# Mutating a minibinder against an N-acetyltransferase domain-containing protein

The target was an N-acetyltransferase domain-containing protein.

Target sequence: MPTVHIVVANNQHIEQLLPHVRQADIEEFESGWAMTPEQVLHYGIEKSSFCWAGIADGDVVAIFGVTPASILTGNGTPWLVASDRLQKYSRAFIRHSKPLLAGILETFPRLENYVDARNIAAKQWLHWMGFQLYDPVPAGPNGMLFHRFTMEKKSCADL

Starting minibinder: QFSFSFSDPEAVRIFMALLRAAIEKFEERRRRRRGDDDDEEFDEELEERFEYLLRKYEKYLALLQ

Co-folded model of the target and the binder:
Amino acid sequence: MPTVHIVVANNQHIEQLLPHVRQADIEEFESGWAMTPEQVLHYGIEKSSFCWAGIADGDVVAIFGVTPASILTGNGTPWLVASDRLQKYSRAFIRHSKPLLAGILETFPRLENYVDARNIAAKQWLHWMGFQLYDPVPAGPNGMLFHRFTMEKKSCADL
Amino acid sequence: QFSFSFSDPEAVRIFMALLRAAIEKFEERRRRRRGDDDDEEFDEELEERFEYLLRKYEKYLALLQ
């Protein structure tokens, strides 16, 4: 049985993940942000309120974070950088990630970001986590198609 | 579509670790402040929220034992 767990992310996790970042994420960061995975990960760990690593069988398979976007509305910007191996462990990580997401939504009652329409793996992950995805629009410096995605804390339930 | 329950002690511990790390970042930012007043007010509001949640979940974790 695979051993999966989640820890607070640090720079050593970034170093371990970087050689294995999946191609779809590399292309997304370039087309949407003109950034490398190294730039995204270092910017993300610096600017995020919450930043965590998913570890499977001793290896970092993904780094996640949430950056504060608006104090007025309570919006947070979720992001994810993953290796191809995340898919293999997705059921286990979804089980562990959903309770954590409840705490995150208590802090940021609205989560919102964009995902490259070409990034099938990231879109599938977002769907499994329960995000709402919208029709794609041109976005970023290159005008490539991105889907807006959102999640909101429900007013009468523990999330 | 599904409901979440924050009853897993391991998930609570992980979230508390994230809250502590975030509070440490606010302390670091205060030491490095470069006169951007909007960042200071925003950081203070978030820091208060994180400290409140940390205390809330410390009590909650004790009850789950």
């Amino acid at each position: 049985m695979p051993t999966v767990h989640i820890v607070v992310a640090n720079n050593q996790h970034i170093e371990q993940l970087l050689p294995h970042v999946r191609q779809a994420d590399i292309e997304e960061f370039e087309s949407g942000w003109a950034m490398t995975p190294e730039q995204v990960l270092h910017y993300g760990i610096e600017k995020s309120s919450f930043c965590w690593a998913g570890i499977a069988d001793g290896d970092v398979v993904a780094i996640f974070g949430v950056t504060p976007a608006s104090i007025l509305t309570g919006n947070g910007t979720p992001w994810l950088v993953a290796s191809d191996r995340l898919q293999k462990y997705s059921r286990a990580f979804i089980r562990h990630s959903k309770p954590l997401l409840a705490g995150i939504l208590e802090t940021f009652p609205r989560l919102e970001n964009y995902v490259d329409a070409r990034n099938i793996a990231a879109k599938q992950w977002l769907h499994w986590m329960g995000f709402q995805l919208y029709d794609p629009v041109p976005a970023g410096p290159n005008g490539m198609l991105f889907h807006r995605f959102t999640m909101e804390k429900k007013s009468c339930a523990d999330l | 579509q599904f409901s979440f329950s924050f009853s897993d002690p391991e998930a609570v511990r992980i979230f508390m670790a994230l809250l502590r790390a975030a509070i440490e970042k606010f302390e670091e930012r205060r030491r490095r402040r470069r006169g951007d007043d909007d960042d200071e007010e925003f950081d203070e509001e978030l820091e208060e929220r994180f400290e409140y949640l940390l205390r809330k979940y410390e009590k909650y974790l004790a009850l789950l034992q």

All structures and binding outcomes here are computed predictions, with no affinity measurements behind them.

## The hydrophobic core and the edge at target E106

The first mutant carried F2W, F6M, L18A and R49S. In the starting binder, F2 grazed target K98, F6 rested on P99 and G103, L18 lay against V8, F50, W52 and L100, and R49 hydrogen-bonded to the T107 backbone. Predicted affinity was lower, so the starting design remained the reference, the best design so far. W2 reached target M151, but M6 made only glancing contact, A18 kept just W52, and S49 let go. Shortening positions 18 and 49 probably cost more than the tryptophan supplied.

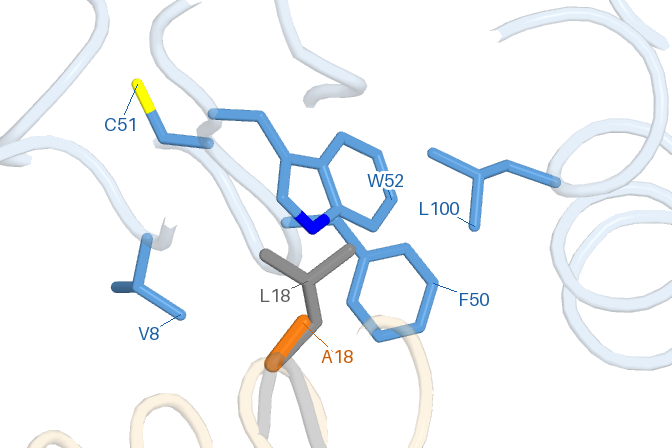
L18A beside target V8, F50, W52 and L100, with the old side chain gray, the new one orange and target residues blue. Throughout, dashed lines are the polar contacts of just the one model drawn; the text counts only contacts that most of the models share.

Next came F2Q and L53I, altering the light touch on target K98 and the leucine lying against E106 and T107. Predicted affinity was essentially unchanged, and the reference stayed. Q2 had no lasting contact and I53 kept both partners, while binder A22 gained target S49 and binder F50 gained F108. The phenylalanine at position 2 seemed dispensable.

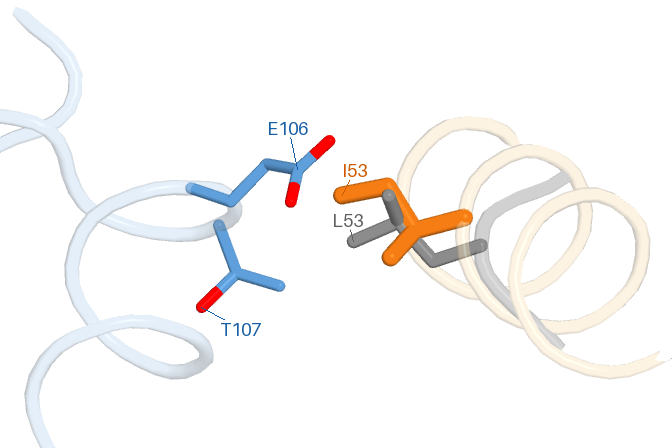
L53I beside target E106 and T107.

F15R and Y57R replaced a ring nestled among target F50, L100, G103 and I104, and a tyrosine hydrogen-bonded to E106. The predicted effect was strongly negative, with no reliable placement of the binder. Arginine might suit a neighboring glutamate, but a charge in the greasy pocket around position 15 was probably costly.

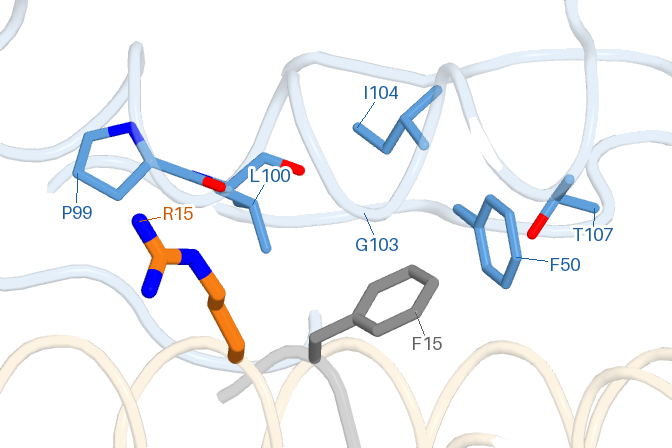
F15R overlaid on the reference pose, with target F50, L100, G103 and I104.

A17V enlarged an alanine that brushed target V8, and its companion K56R changed the lysine salt-bridged to E106. The modelled interface deteriorated sharply, leaving the binding mode uncertain. Valine is less comfortable in a helix and arginine presents its charge differently, but the contacts did not explain so large a loss.

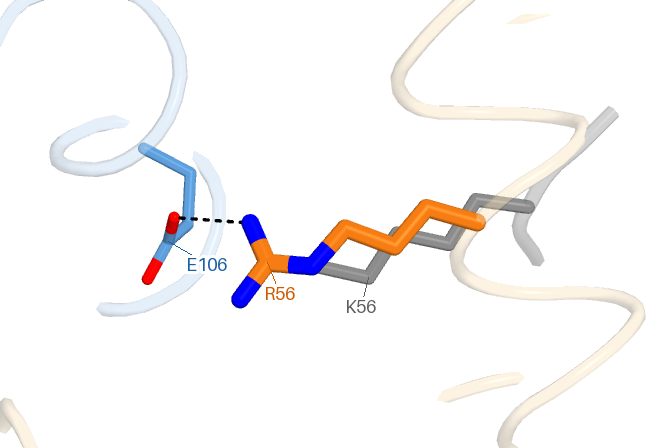
K56R beside target E106.

Another mutant combined F15I, F42Y, F50W and Y57F. Binder F15 filled the hydrophobic pocket, F42 covered target P68 and I71, binder F50 met target S49, F50 and T107, and Y57 bonded to E106. Predicted affinity was much lower, and no dependable complex emerged. Phenylalanine lacks the hydroxyl for the E106 bond, but with several packing residues reshaped at once, the cause could not be singled out.

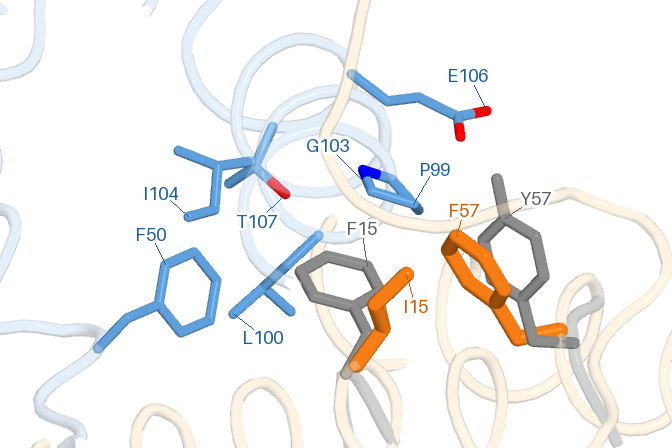
F15I and Y57F overlaid on the reference pose, with target F50, L100, I104 and E106.

## The second helix and the N-terminal loop

K56R was then paired with F42I, changing both the salt bridge to target E106 and the ring over P68 and I71. This pair was expected to reduce affinity greatly, and the binder's position was unresolved. K56R had now appeared in two heavy losses, which cast suspicion on arginine without clearing either partner mutation.

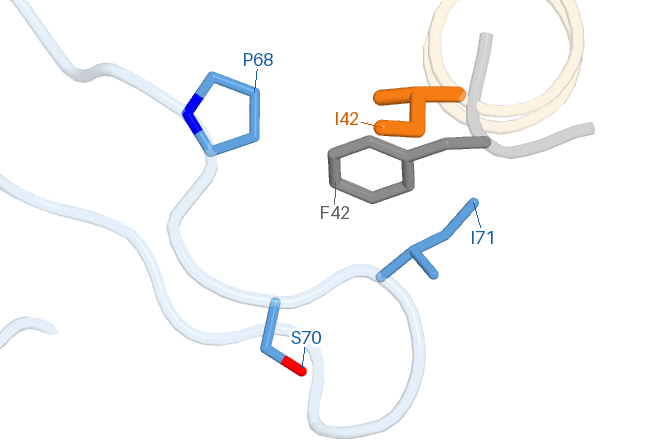
F42I beside target P68, S70 and I71.

F2Y, F4E, L46A and R49A came together. F2 and F4 skimmed target K98 and A102 respectively, L46 leaned on P68 and I71, and R49 bonded to the T107 backbone. The predicted effect was severely negative, with no trustworthy pose. The alanines removed both hydrophobic bulk and a hydrogen-bond donor from the second helix, a likelier cause than the changes to the lightly engaged loop.

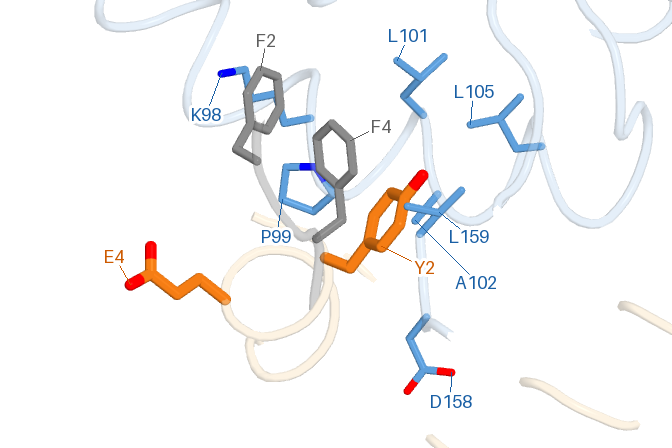
F2Y and F4E overlaid on the reference pose, with target K98, P99 and A102.

I14M, R29H and R49K altered a contact with target I6 and L100, a faint one with E46 and K47, and the bond to T107. Predicted affinity fell steeply, and the binder could not be placed with confidence. Lysine keeps arginine's charge but not its flat, multi-donor head, which may have mattered, as may methionine's greater length.

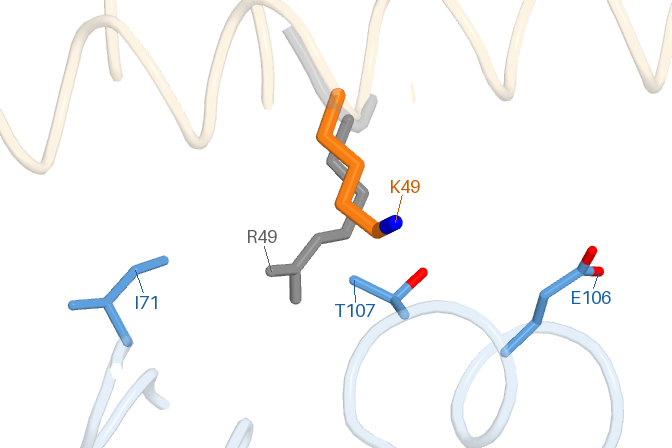
R49K overlaid on the reference pose, with target I71, E106 and T107.

In the loop, F4M and F6Y replaced the rings that brushed target A102 and rested on P99 and G103. The predicted effect was about neutral, so the starting design was retained. M4 settled against A102 and G103 while Y6 disengaged, suggesting that one loop residue could cover for another on this surface.

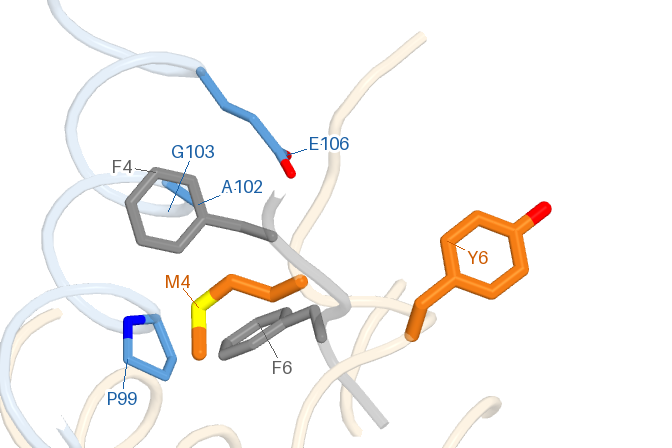
F4M and F6Y near target P99, A102 and G103, with the old binder overlaid on the new pose.

## The target helix and the patch at P68 and I71

S5A, D38P and L53V changed two residues with no persistent target contact and the leucine against E106 and T107. The modelled interface improved, and this mutant became the reference. A5 tucked against target A102 and E106, its backbone hydrogen-bonding to E106, while V53 kept the old partners and P38 stayed clear. Binder A22 and F50 gained the same contacts as in the neutral mutant containing L53I, so the newly anchored loop was the more plausible benefit, although no mutation was isolated.

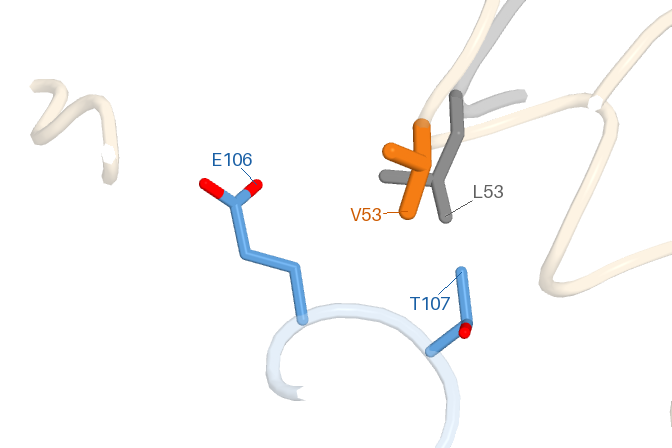
L53V beside target E106 and T107.

On this background, A21S, A22I and F42W replaced an alanine grazing target V8, another against S49, and the ring over P68, S70 and I71. Predicted affinity was far lower, with no well-defined binding mode. Isoleucine and tryptophan both added bulk where contact already existed, so crowding was a reasonable guess.

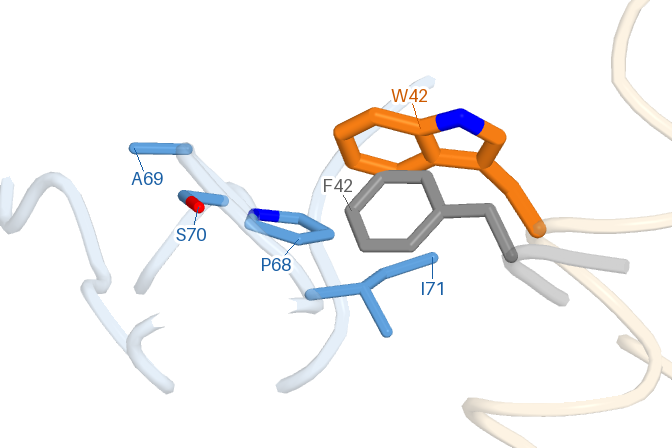
F42W beside target P68, S70 and I71.

F6I and F42L exchanged the rings on target P99 and G103 and on P68, S70 and I71 for aliphatic side chains. The pair was expected to enhance affinity and was carried into the new reference. Binder I6 kept both partners, L42 retained P68 and I71, and A21 closed on target V8. Neither site evidently needed a ring, and smaller groups may have let the binder seat better. The earlier F42I mutant might have suffered from isoleucine's branching near the backbone or from K56R.

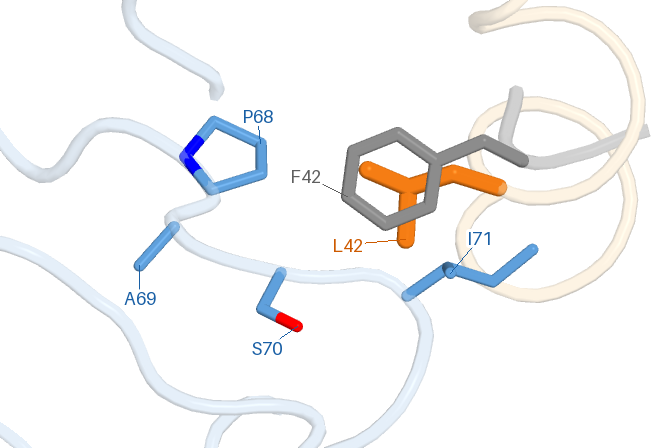
F42L beside target P68, S70 and I71.

F26Y added a hydroxyl to a ring skimming target S49, while R49K again replaced the arginine bonded to T107. The predicted effect was strongly negative. Y26 hydrogen-bonded to S49 and K49 preserved the T107 bond, yet distant binder A5 lost its hold on A102 and E106. The loop's release may have mattered, but the local contacts did not explain it.

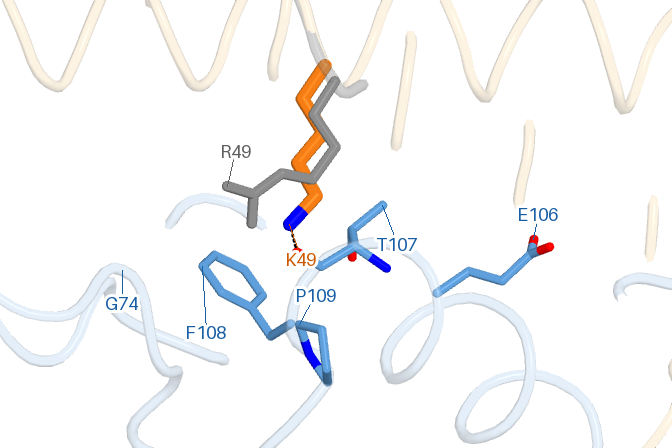
R49K beside target E106, T107 and F108.

I6F, R29Q and L42K followed. Binder I6 lay on target P99 and G103, R29 brushed E46, and L42 covered P68 and I71. The modelled interface deteriorated markedly. F6 kept only P99, Q29 disengaged, K42 kept only I71, and A5 again came loose, although binder F15 gained L100. Lysine probably suited the nonpolar patch poorly, and the restored ring may have unsettled the loop.

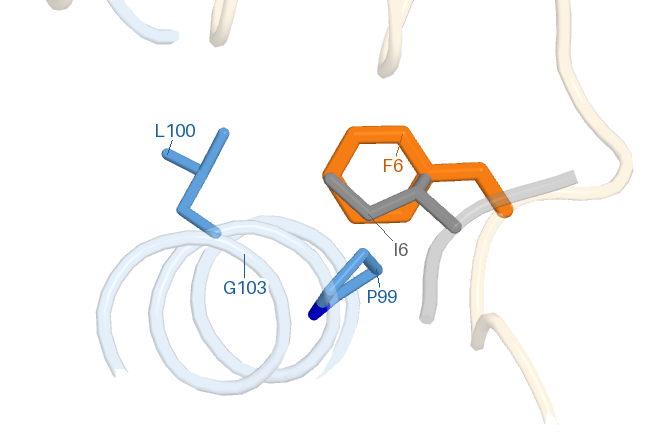
I6F beside target P99, L100 and G103.

## The first helix against the target's sheet

The next mutant combined F2E, A11S, I14T and F26Y. F2 had no stable partner, A11 lightly touched target P99 and L100, I14 met L100, and F26 skimmed S49. Predicted affinity was higher, and all four mutations entered the reference. E2 remained free, S11 sat against P99, T14 reached target I6 as well as L100, and Y26 hydrogen-bonded to S49. Binder A22 also gained target F50, and K25 bonded to the E46 backbone. The first helix apparently fitted more snugly, though the credit could not be divided. Since Y26 was tolerated here, R49K became the stronger suspect in their earlier pairing.

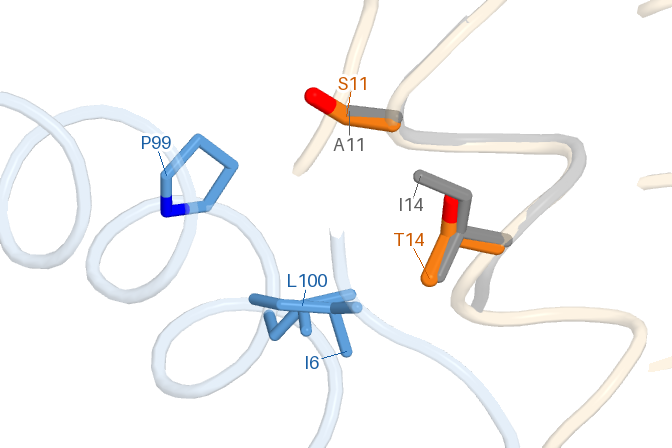
I14T and A11S beside target I6, P99 and L100.

A5G, F15L and L18V trimmed the loop anchor on target A102 and E106, the ring against F50, G103 and I104, and the leucine on V8, F50 and W52. Together they were expected to reduce affinity substantially. G5 detached, L15 touched L100 and G103 but lost target F50 and I104, and V18 no longer reached V8. The smaller side chains probably underfilled the core, while glycine loosened the loop.

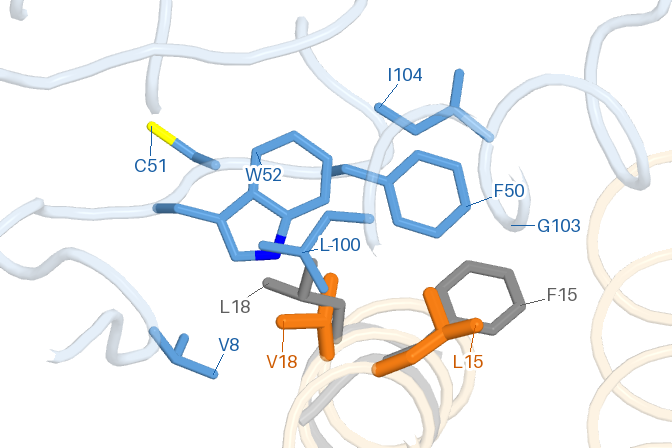
L18V and F15L among target V8, F50, W52, L100, G103 and I104.

F4K and L18K put charges in place of a ring grazing target E106 and the leucine on V8, F50 and W52. Predicted affinity dropped drastically, and no credible pose remained. Burying lysine in that nonpolar cluster was the likely problem, consistent with the losses that accompanied alanine and valine at position 18.

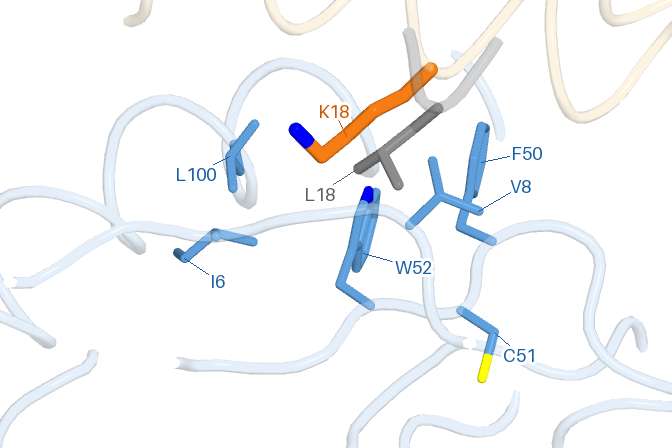
L18K among target V8, F50, W52 and L100.

A5G was also combined with F15Y, A21E and Y26F. A5 held target A102 and E106, F15 met F50, G103 and I104, A21 touched V8, and Y26 bonded to S49. The predicted effect was heavily negative. G5 kept only its backbone bond, and Y15 touched L100 and bonded to the G103 backbone but lost target F50 and I104. E21 still touched V8, F26 lost the S49 bond, and binder K25 lost its bond to E46. The added hydroxyl may have drawn the ring at position 15 out of its pocket, though any of these changes could have contributed.

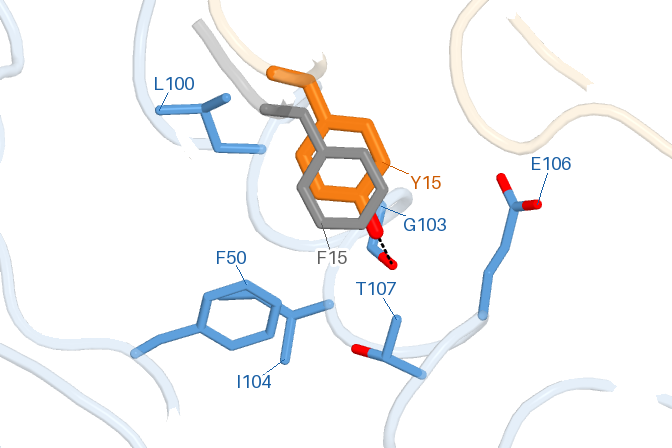
F15Y among target F50, L100, G103 and I104.

## The interface as a whole

The best design carried F2E, S5A, F6I, A11S, I14T, F26Y, D38P, F42L and L53V. Its predicted affinity was far higher than that of the starting binder, and its interface was modelled with confidence.

Final minibinder: QESFAISDPESVRTFMALLRAAIEKYEERRRRRRGDDPDEELDEELEERFEYVLRKYEKYLALLQ

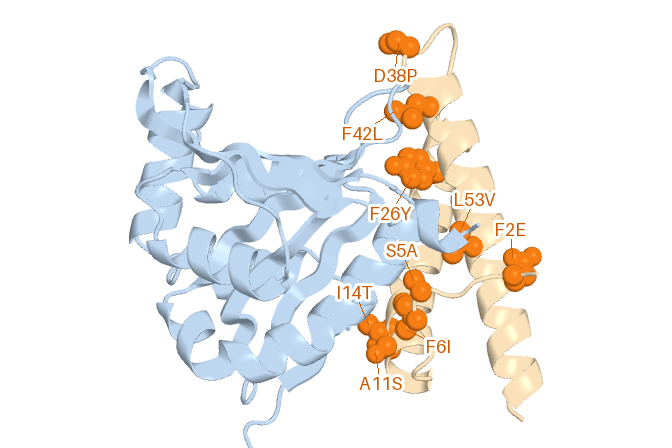
The final complex, with the target pale blue, the binder pale orange and side chains that differ from the start as orange spheres.

The predictions favored a hydrophobic core around target F50: phenylalanine at binder 15 reaching I104, leucine at 18 spanning V8 and W52, and L19 and the binder's own F50 alongside. Leucine at binder 42 and 46 suited the surface around target P68, I71 and F108. Small residues fitted at binder 5, 11, 14, 21 and 22, and modest aliphatic ones at 6 and 53.

Around this core, the favored polar contacts were binder R49 to the target T107 backbone, K56, Y57 and the A5 backbone to E106, Y26 to S49, and K25 to the backbone of I45, E46 and S48. Because mutations always came in groups, these preferences remain inferences. On that evidence, the predictions argued against charging or shrinking the core, adding bulk at 22 or 42, placing glycine at 5, and treating lysine and arginine as interchangeable at 49 and 56.